# Antibody Fv variants against Chlamydia pneumoniae CPn_0713

Target, protein CPn_0713/CP_0033/CPj0713/CpB0740: MLEKLIKNFATYMGITSTLELDADGAYVLPISEVVKVRAQQNADNEIVLSASLGALPPSADTAKLYLQMMIGNLFGRETGGSALGLDSEGNVVMVRRFSGDTTYDDFVRHVESFMNFSETWLSDLGLGKQ

Starting Fv, with heavy (H:) and light (L:) chains each numbered sequentially: VH: QVQLQESGPGLVKPSETLSLTCTVSGFSDDSNHWHWVRQAPGKGLEWLGVILPRRRTFYNTPFTSRLTISVDTSKNQFSLKLSSVTAADTAVYYCARGDPPYLDHWGQGTLVTVSS VL: EIVLTQSPDFQSVTPKEKVTITCRASQSIEDNLHWYQQKPDQSPKLLIKHASELLSGIPSRFSGSGSGTDFTLTINSLEAEDAATYYCQQSYTRLTTFGQGTKLEIK

Folding the sequences together gives this model.
């Protein structure tokens, strides 16, 4: 269950407060200063990691950036098996799905890999937290 | 398969800085935790510290003022520097990989002697 | 700091005997306890993770049990090659610690 995985993760990281679900049913993991990594469990017994990398600035060359994202998605090599996309408001989002039957060790591997790739893409797209 | 090898001087003078490098082959940096552990002659294992993804470091409490762990991803290496050494720092030094909470791969170890 | 205390410090054993080594934590660490074997002049080798999960390639005569504060490593039919020092390690916090070790020798 995601709740137990999150409890163990919080203890390991030294997080003293209990992580609780937000209004959308996700835990927000306090593991990055620049990317908000969210974890939730869907109806298909999958754990879904997501991160909003933000909206492209009005001055951005959107065609160039979308091309970079499409190339990066190809075969999953540039995203570590995660997907880049846009939400309904045009924000760049990264998503990673894996089985809810995961071990704690595999869960931590997924979270750390996802954080690394999401931070790298934030930088590569020239998007900053602010 | 991940393989680790320690390298560095086997003899260090008191008050100087002990410097070791661990070279990693079969390397992936997605979720690896890179540890240093030492073992004084005839004694048990003593954990020194770890460097995590994004270069975050955590050091065992007695070493917080003297220990630096760093990584050079271009060379597939991570390093240990221990300043102001004494004879008490004479030990076999191991590098190890965490997966993530347990140390599943170890180097062969290198003896460092602190002596005048 | 979480202190791990192993017992015994030393044991002289006969082949084919059942051997039990214990590790006690100063506070609950749930199942975040791992066992290592270190043969003379060799690096440590991970045997068991998360108290009871035997790693691939480790002989089935090794087993682990426990949760919370009290943990046991068992060798059900000791072989001569099992002469080594055994360490427990906790990963409940990022400031991991090792037990002091238990040395097994063959009579």
């Amino acid at each position: 269950m995601l709740e137990k995985l999150i409890k163990n993760f919080a203890t390991y990281m030294g997080i003293t407060s209990t992580l609780e679900l937000d209004a959308d049913g996700a835990y927000v993991l306090p593991i990055s200063e620049v990317v908000k990594v969210r974890a939730q469990q869907n109806a298909d017994n999958e754990i879904v990691l997501s991160a909003s990398l933000g909206a492209l600035p009005p001055s951005a060359d959107t065609a160039k950036l979308y091309l970079q994202m499409m190339i990066g998605n190809l075969f999953g090599r540039e995203t570590g098996g995660s997907a880049l996309g846009l939400d309904s408001e045009g924000n760049v989002v990264m998503v990673r799905r894996f089985s809810g039957d995961t071990t704690y060790d595999d869960f931590v591997r997924h979270v750390e890999s996802f954080m690394n790739f999401s931070e790298t893409w934030l930088s590569d797209l020239g998007l900053g937290k602010q | 398969q991940v393989q680790l090898q320690e390298s560095g001087p086997g003899l260090v003078k008191p008050s100087e800085t002990l410097s070791l490098t661990c070279t990693v082959s079969g390397f992936s940096d997605d979720s690896n935790h890179w540890h240093w552990v030492r073992q004084a002659p005839g004694k048990g294992l003593e954990w020194l510290g770890v460097i995590l993804p994004r270069r975050r470091t955590f050091y065992n409490t007695p070493f917080t003022s003297r220990l630096t762990i760093s990584v050079d991803t271009s060379k597939n290496q991570f390093s240990l520097k221990l300043s102001s050494v004494t004879a008490a720092d004479t030990a076999v030094y191991y590098c190890a990989r965490g997966d993530p909470p347990y140390l599943d791969h170890w180097g062969q170890g290198t003896l460092v002697t602190v002596s005048s | 700091e979480i202190v791990l205390t192993q017992s015994p410090d030393f044991q002289s054993v006969t082949p084919k005997e059942k051997v039990t080594i214990t590790c006690r934590a100063s506070q609950s660490i749930e199942d975040n306890l791992h066992w290592y074997q270190q043969k003379p002049d060799q690096s440590p080798k991970l045997l068991i993770k998360h108290a009871s999960e035997l790693l691939s390639g480790i002989p089935s005569r090794f087993s682990g049990s426990g949760s919370g504060t009290d943990f046991t490593l068992t060798i059900n039919s000791l072989e001569a090659e099992d002469a080594a020092t055994y360490y427990c390690q906790q990963s409940y916090t990022r400031l991991t610690t090792f037990g002091q070790g238990t040395k097994l020798e063959i009579k």

All structures and binding outcomes here were estimated by computation, and none was measured.

1. For H:S31G + H:R54S, predicted binding was flat, as poor as that of the starting design, which stayed the parent. The mutations removed a small hydroxyl side chain from CDR-H1 and a long, positively charged one from CDR-H2. Neither Fv could be placed reliably on the target, so there were no contacts to compare.

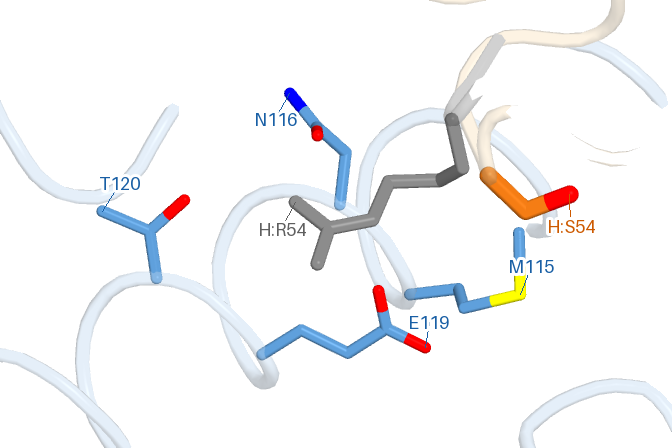
H:R54S with target M115, N116, E119 and T120; in the close-ups, the old side chain is gray, the new one orange and target residues blue. Each close-up shows one of several predicted models, with close polar atoms joined by dashes; some don't hold up in repeat predictions, and the text doesn't count them.

2. The H:H33W candidate was compared with the parent, and its predicted binding was judged equally poor. Tryptophan offered a larger aromatic surface than histidine in CDR-H1, but the model still did not settle on a binding mode. The mutation was dropped.

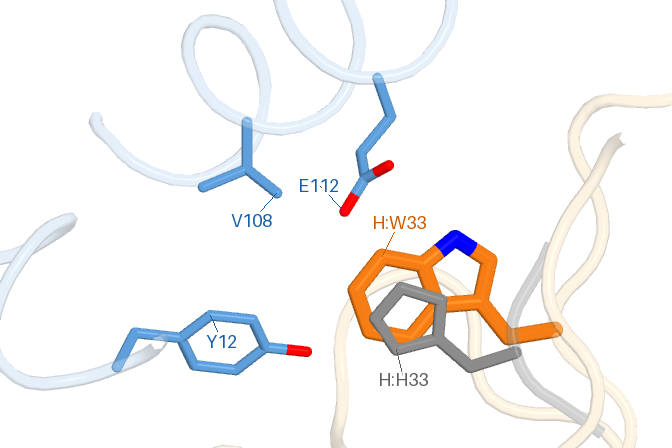
H:H33W with target Y12, V108 and E112.

3. H:R54S + H:D99A, in CDR-H2 and CDR-H3, had a roughly neutral influence on predicted binding. The pair exchanged a positive and a negative side chain for small, uncharged ones. The position of the Fv remained too uncertain to interpret, and the parent was retained.

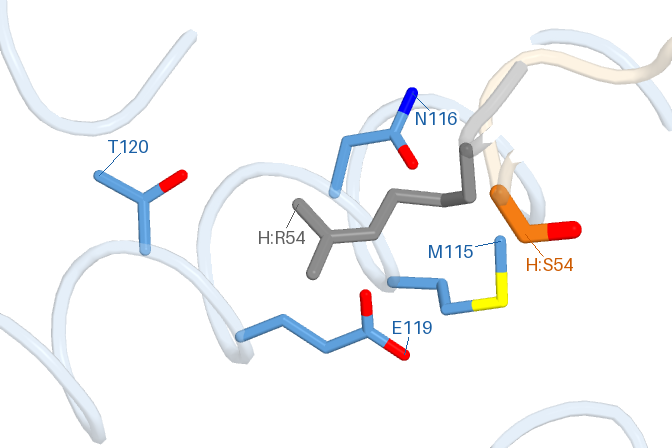
H:R54S with target M115, N116, E119 and T120.

4. Under H:D30K + H:D99Q, interaction with the target was expected to stay as poor as before. One mutation reversed a charge in CDR-H1, and the other neutralized one in CDR-H3. Again no trustworthy complex emerged, and neither was kept.

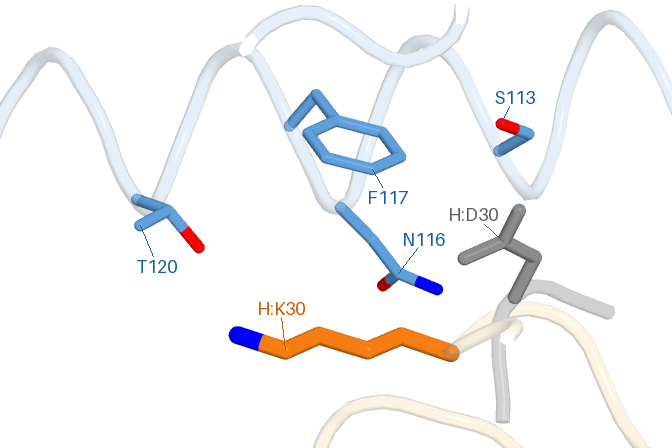
H:D30K with target S113, N116, F117 and T120.

5. For H:S31G + H:P101F, predicted binding was sharply up. Where the parent had no dependable placement, this Fv had a defined one, with H:F101 in CDR-H3 lying against target Y12, Y104, D105 and V108. H:G31 only grazed target E112 and N116. A phenyl ring plausibly suited this helical patch of tyrosines and valine, where it could bury more nonpolar surface than proline, although this comparison alone did not separate the mutations. The candidate became the parent.

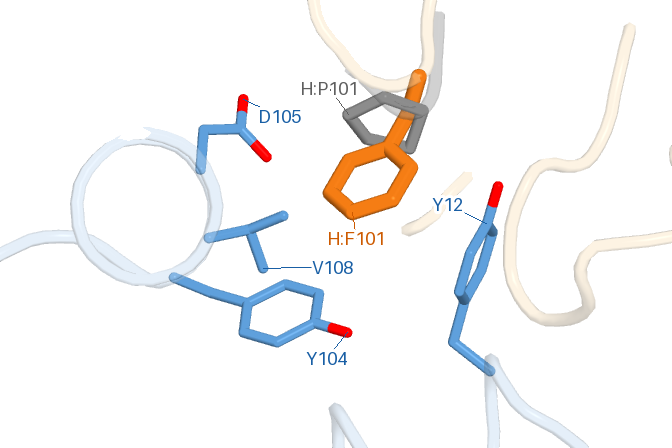
H:P101F with target Y12, Y104, D105 and V108.

6. Set against the new parent, L:E30Q was judged about equivalent in predicted binding. In CDR-L1, the glutamate had formed a salt bridge with target K4, whereas the glutamine hydrogen-bonded to target N8. Elsewhere, H:D30 gained packing against target S113 and F117, and H:H33 against target Y12. One polar contact apparently stood in for another, and the mutation was not carried forward.

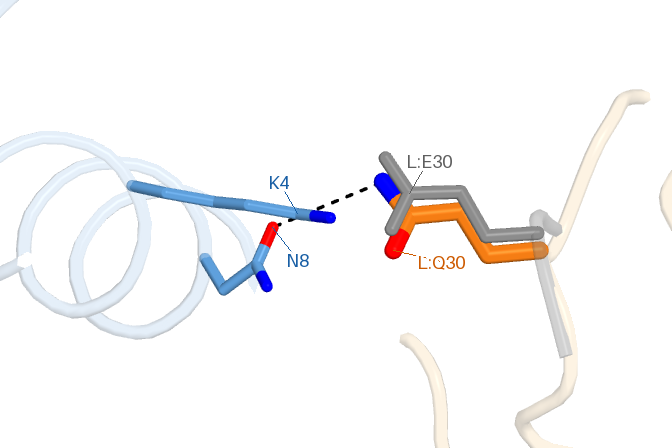
L:E30Q with target K4 and N8.

7. H:G31S, which restored the starting serine in CDR-H1, favored binding in the prediction. Glycine had only brushed target E112 and N116, while serine rested against target R109 and hydrogen-bonded to E112. H:H33 also gained contact with target Y12. A small hydroxyl side chain seemed to suit this charged stretch of helix. The candidate became the parent, and since it differed from the start only by H:P101F, the phenylalanine was enough to account for the predicted gain over the start.

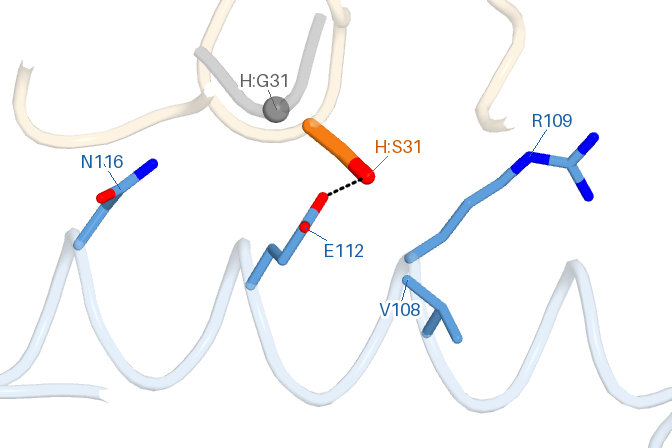
H:G31S with target V108, R109, E112 and N116.

8. Under H:S31G + L:R94V, interaction with the target was predicted to be largely unaffected. Glycine gave up the serine's contacts with target R109 and E112 for glancing ones. In CDR-L3, valine kept the arginine's packing and backbone-to-backbone hydrogen bond with target Y12 but lost its hold on M13. Meanwhile H:D29 gained backbone hydrogen bonds to target S113 and N116 and packed against F117. That may have offset the losses, given that glycine had ranked below serine when compared alone. The parent stayed.

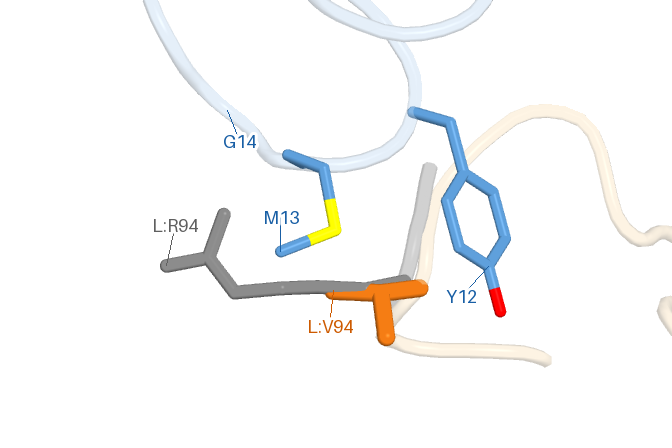
L:R94V with target Y12, M13 and G14.

9. For H:D99Q + H:Y102H, both in CDR-H3, predicted binding was slightly up. H:Q99 replaced the aspartate's salt bridge to target R109 with a hydrogen bond and preserved the backbone hydrogen bond to that residue. H:H102 lost the tyrosine's hydrogen bond to R109 and only skimmed target D105 and R109. Elsewhere, H:L52 came to rest on target M13. These contacts did not clearly explain the small gain, and neither mutation could be credited alone. Both went into the new parent.

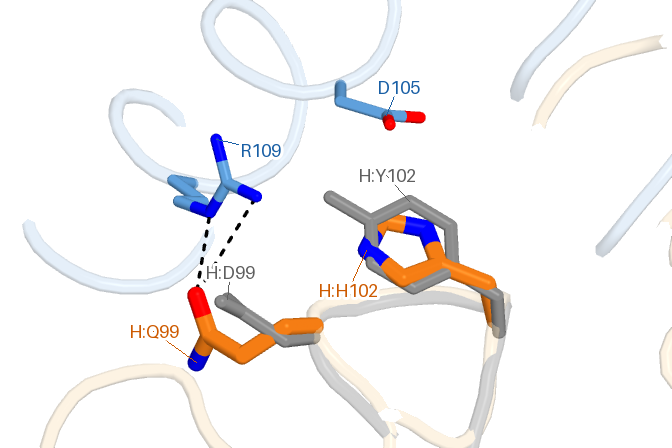
H:D99Q + H:Y102H with target D105 and R109.

10. The H:D30H + H:F101Y candidate was judged far worse than the parent in predicted binding. H:D30 had hydrogen-bonded to target S113 and, through its backbone, to N116; the histidine lay against target F117 instead. H:Y101 met target Y12, Y104 and V108, as phenylalanine had. H:R54 gained a hydrogen bond to target N116, but H:H33 lost its packing against Y12, and H:L52 and H:R56 theirs against M13. The cost could have come from the lost CDR-H1 bonds, from a hydroxyl in a mostly nonpolar site, or from both. Neither mutation was kept.

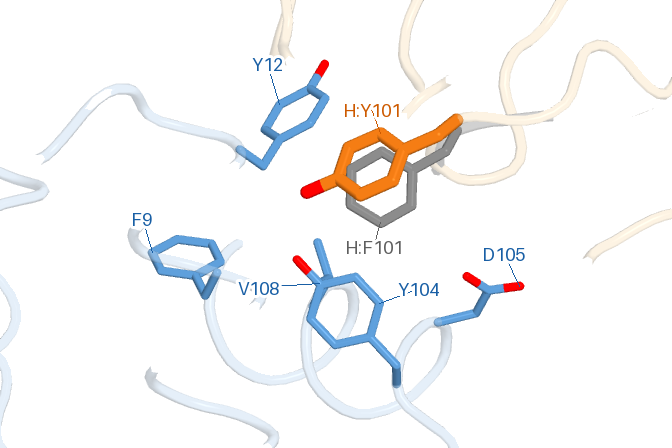
H:F101Y with target F9, Y12, Y104, D105 and V108.

11. H:P53L + H:F101P strongly disfavored predicted binding. In CDR-H2, leucine kept the proline's contact with target E112 and also reached M115. H:P101, however, made only faint contact with target Y12 and D105, giving up the ring's packing against Y12, Y104 and V108. H:R55 gained a salt bridge to target E119 and H:R56 met I31 and M115, while H:D30, H:L52 and H:R54 lost contacts. The missing ring was the likeliest cause, given its earlier effect, though the leucine's share was unknown. The parent was retained.

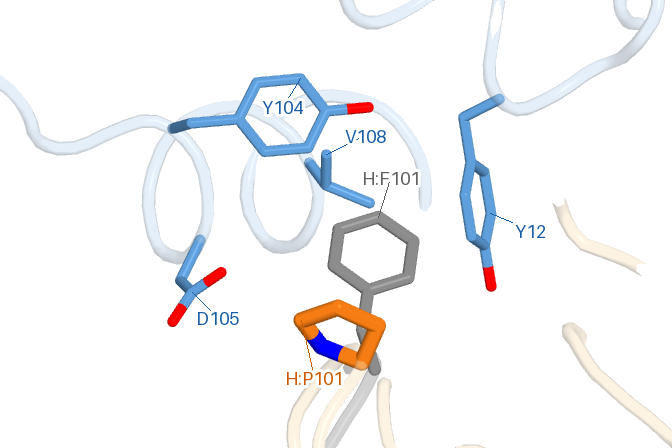
H:F101P with target Y12, Y104, D105 and V108.

12. Under H:Q99A + L:R94I, the modelled interaction was about unchanged. Alanine lost the side-chain hydrogen bond to target R109 but kept the backbone one. Isoleucine likewise held the backbone bond and packing with target Y12 while releasing M13. H:H33, H:R54 and H:R56 gained polar contacts, and H:S31 and H:R56 lost some packing. The result suggested that backbone contacts mattered more than side-chain identity at both mutated positions. The parent stayed.

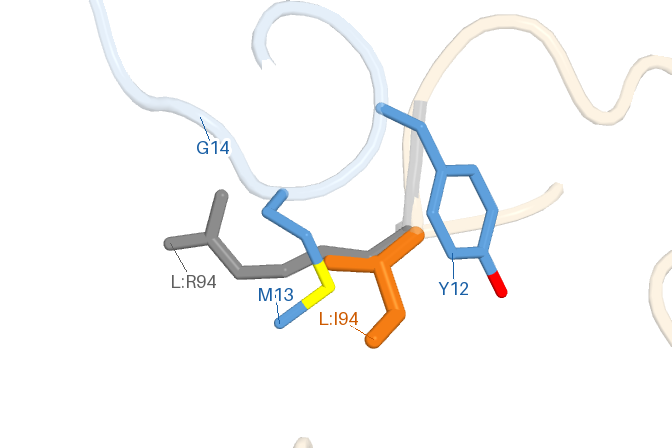
L:R94I with target Y12, M13 and G14.

13. For H:F101P alone, predicted binding was sharply down. Proline still lay against target Y12 but no longer against Y104 or V108. H:D30 lost its backbone bond to target N116, and H:L52 and H:P53 lost their packing. New contacts, including a hydrogen bond from H:H102 to target D105, did not compensate. This tied the loss to H:101, probably because proline was too compact to cover the nonpolar patch and perhaps also because it constrained the loop. The parent kept its phenylalanine.

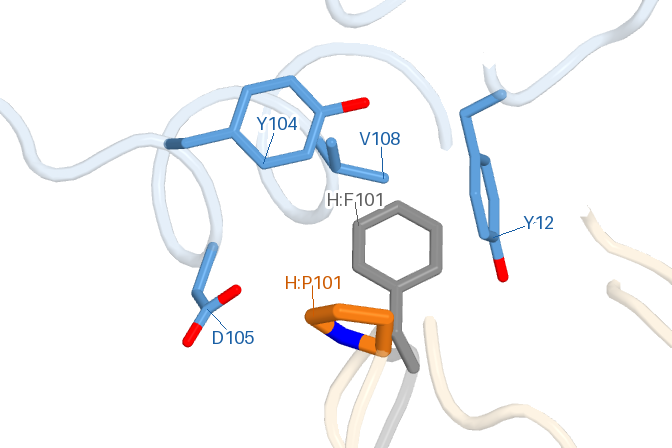
H:F101P with target Y12, Y104, D105 and V108.

14. Compared with the parent, H:R56N + L:R94I was judged about equivalent in predicted binding. H:R56 in CDR-H2 had leaned on target M13, whereas asparagine found no consistent partner. L:I94 again kept target Y12 and let go of M13. H:D30, H:H33 and H:R54 gained hydrogen bonds, while H:S31 and H:R54 lost packing. The arginines' contacts with M13 therefore appeared dispensable, at least when other residues could adjust. Neither mutation was carried forward.

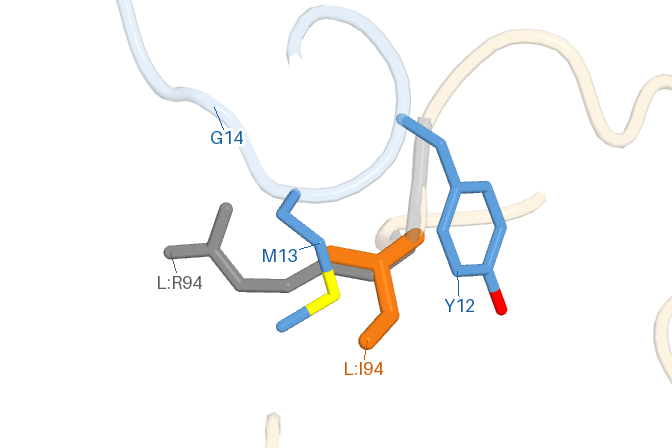
L:R94I with target Y12, M13 and G14.

15. H:Q99W + H:P100E, within CDR-H3, strongly disfavored binding in the prediction. In the parent, H:Q99 had hydrogen-bonded to target R109, and H:P100 had nestled against D105, V108 and R109. The candidate could not be placed with confidence, so its contacts were unknown. Tryptophan may have been too bulky, glutamate may have been repelled by target D105, or losing proline may have loosened the loop that presented H:F101. These causes could not be separated, and the parent stayed.

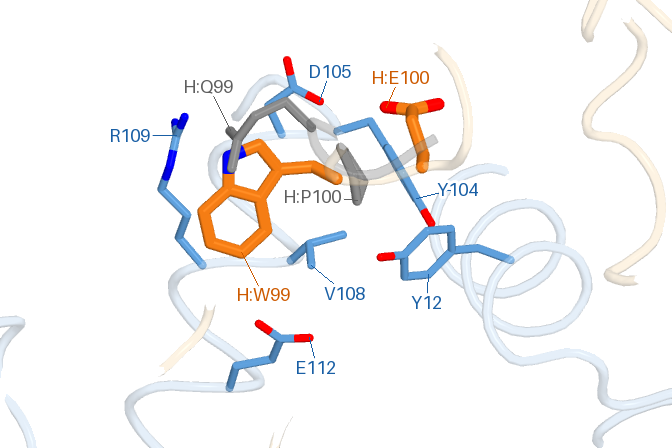
H:Q99W + H:P100E, with the old binder overlaid on the new pose, and target Y12, Y104, D105, V108, R109 and E112.

16. Under H:D30G + L:R94K, interaction with the target was expected to be essentially unaffected. Lysine reproduced the arginine's contacts with target Y12 and M13, as suited another long, basic side chain. Glycine lost the aspartate's contacts with target S113 and N116. H:R56 gained a salt bridge to target E33, while H:S31, H:H33 and H:L52 lost packing. This tolerance suggested that candidate 10 had suffered more from its incoming histidine or tyrosine than from losing H:D30. The parent was retained.

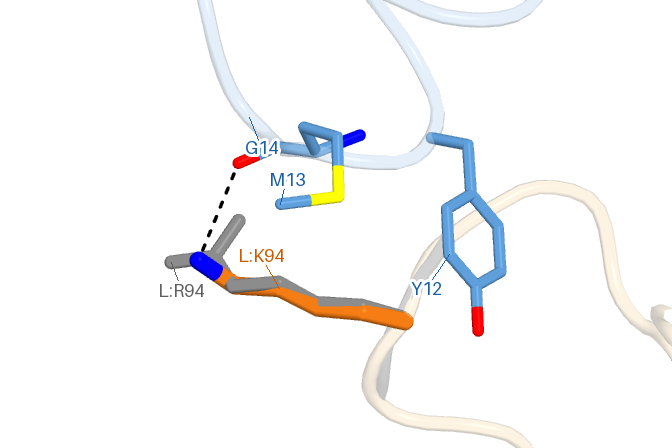
L:R94K with target Y12, M13 and G14.

The best design overall was candidate 9, which differed from the start by H:D99Q + H:P101F + H:Y102H. Its predicted binding was far better than the start's, and its interface was modelled with confidence.

Its sequence: VH: QVQLQESGPGLVKPSETLSLTCTVSGFSDDSNHWHWVRQAPGKGLEWLGVILPRRRTFYNTPFTSRLTISVDTSKNQFSLKLSSVTAADTAVYYCARGQPFHLDHWGQGTLVTVSS VL: EIVLTQSPDFQSVTPKEKVTITCRASQSIEDNLHWYQQKPDQSPKLLIKHASELLSGIPSRFSGSGSGTDFTLTINSLEAEDAATYYCQQSYTRLTTFGQGTKLEIK

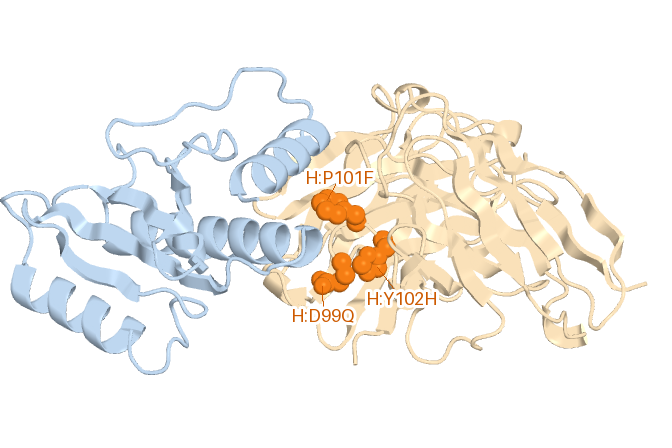
The whole final complex, with the target pale blue, the binder pale orange and side chains that differ from the start as orange spheres.

Against this largely helical site, the predictions favored above all a phenylalanine at H:101, with its nonpolar ring against target Y12, Y104 and V108. Beside it, H:P100 packed against target D105, V108 and R109, although it was never varied alone. Serine was preferred to glycine at H:31, near target R109 and E112, when that was the only difference. Glutamine at H:99 and histidine at H:102 gave a slight advantage as a pair.

Around that core, H:H33 and H:P53 met target E112, H:R54 paired with E119, and H:L52 and H:F58 covered M13. L:H50 hydrogen-bonded to target D105, and L:Y92 lay against T11. Their individual contributions were not established. Other positions appeared permissive, mostly on the evidence of paired mutations. H:99 accepted alanine and L:94 accepted valine, isoleucine or lysine, with their respective backbone bonds to target R109 and Y12 intact. Glycine at H:30, asparagine at H:56 and glutamine at L:30 were also tolerated.

The predictions most clearly disfavored proline at H:101. They also argued against H:D30H + H:F101Y and H:Q99W + H:P100E, each as a pair. Overall, they favored keeping H:P100 and H:F101 together and confining variation to the more forgiving positions around them.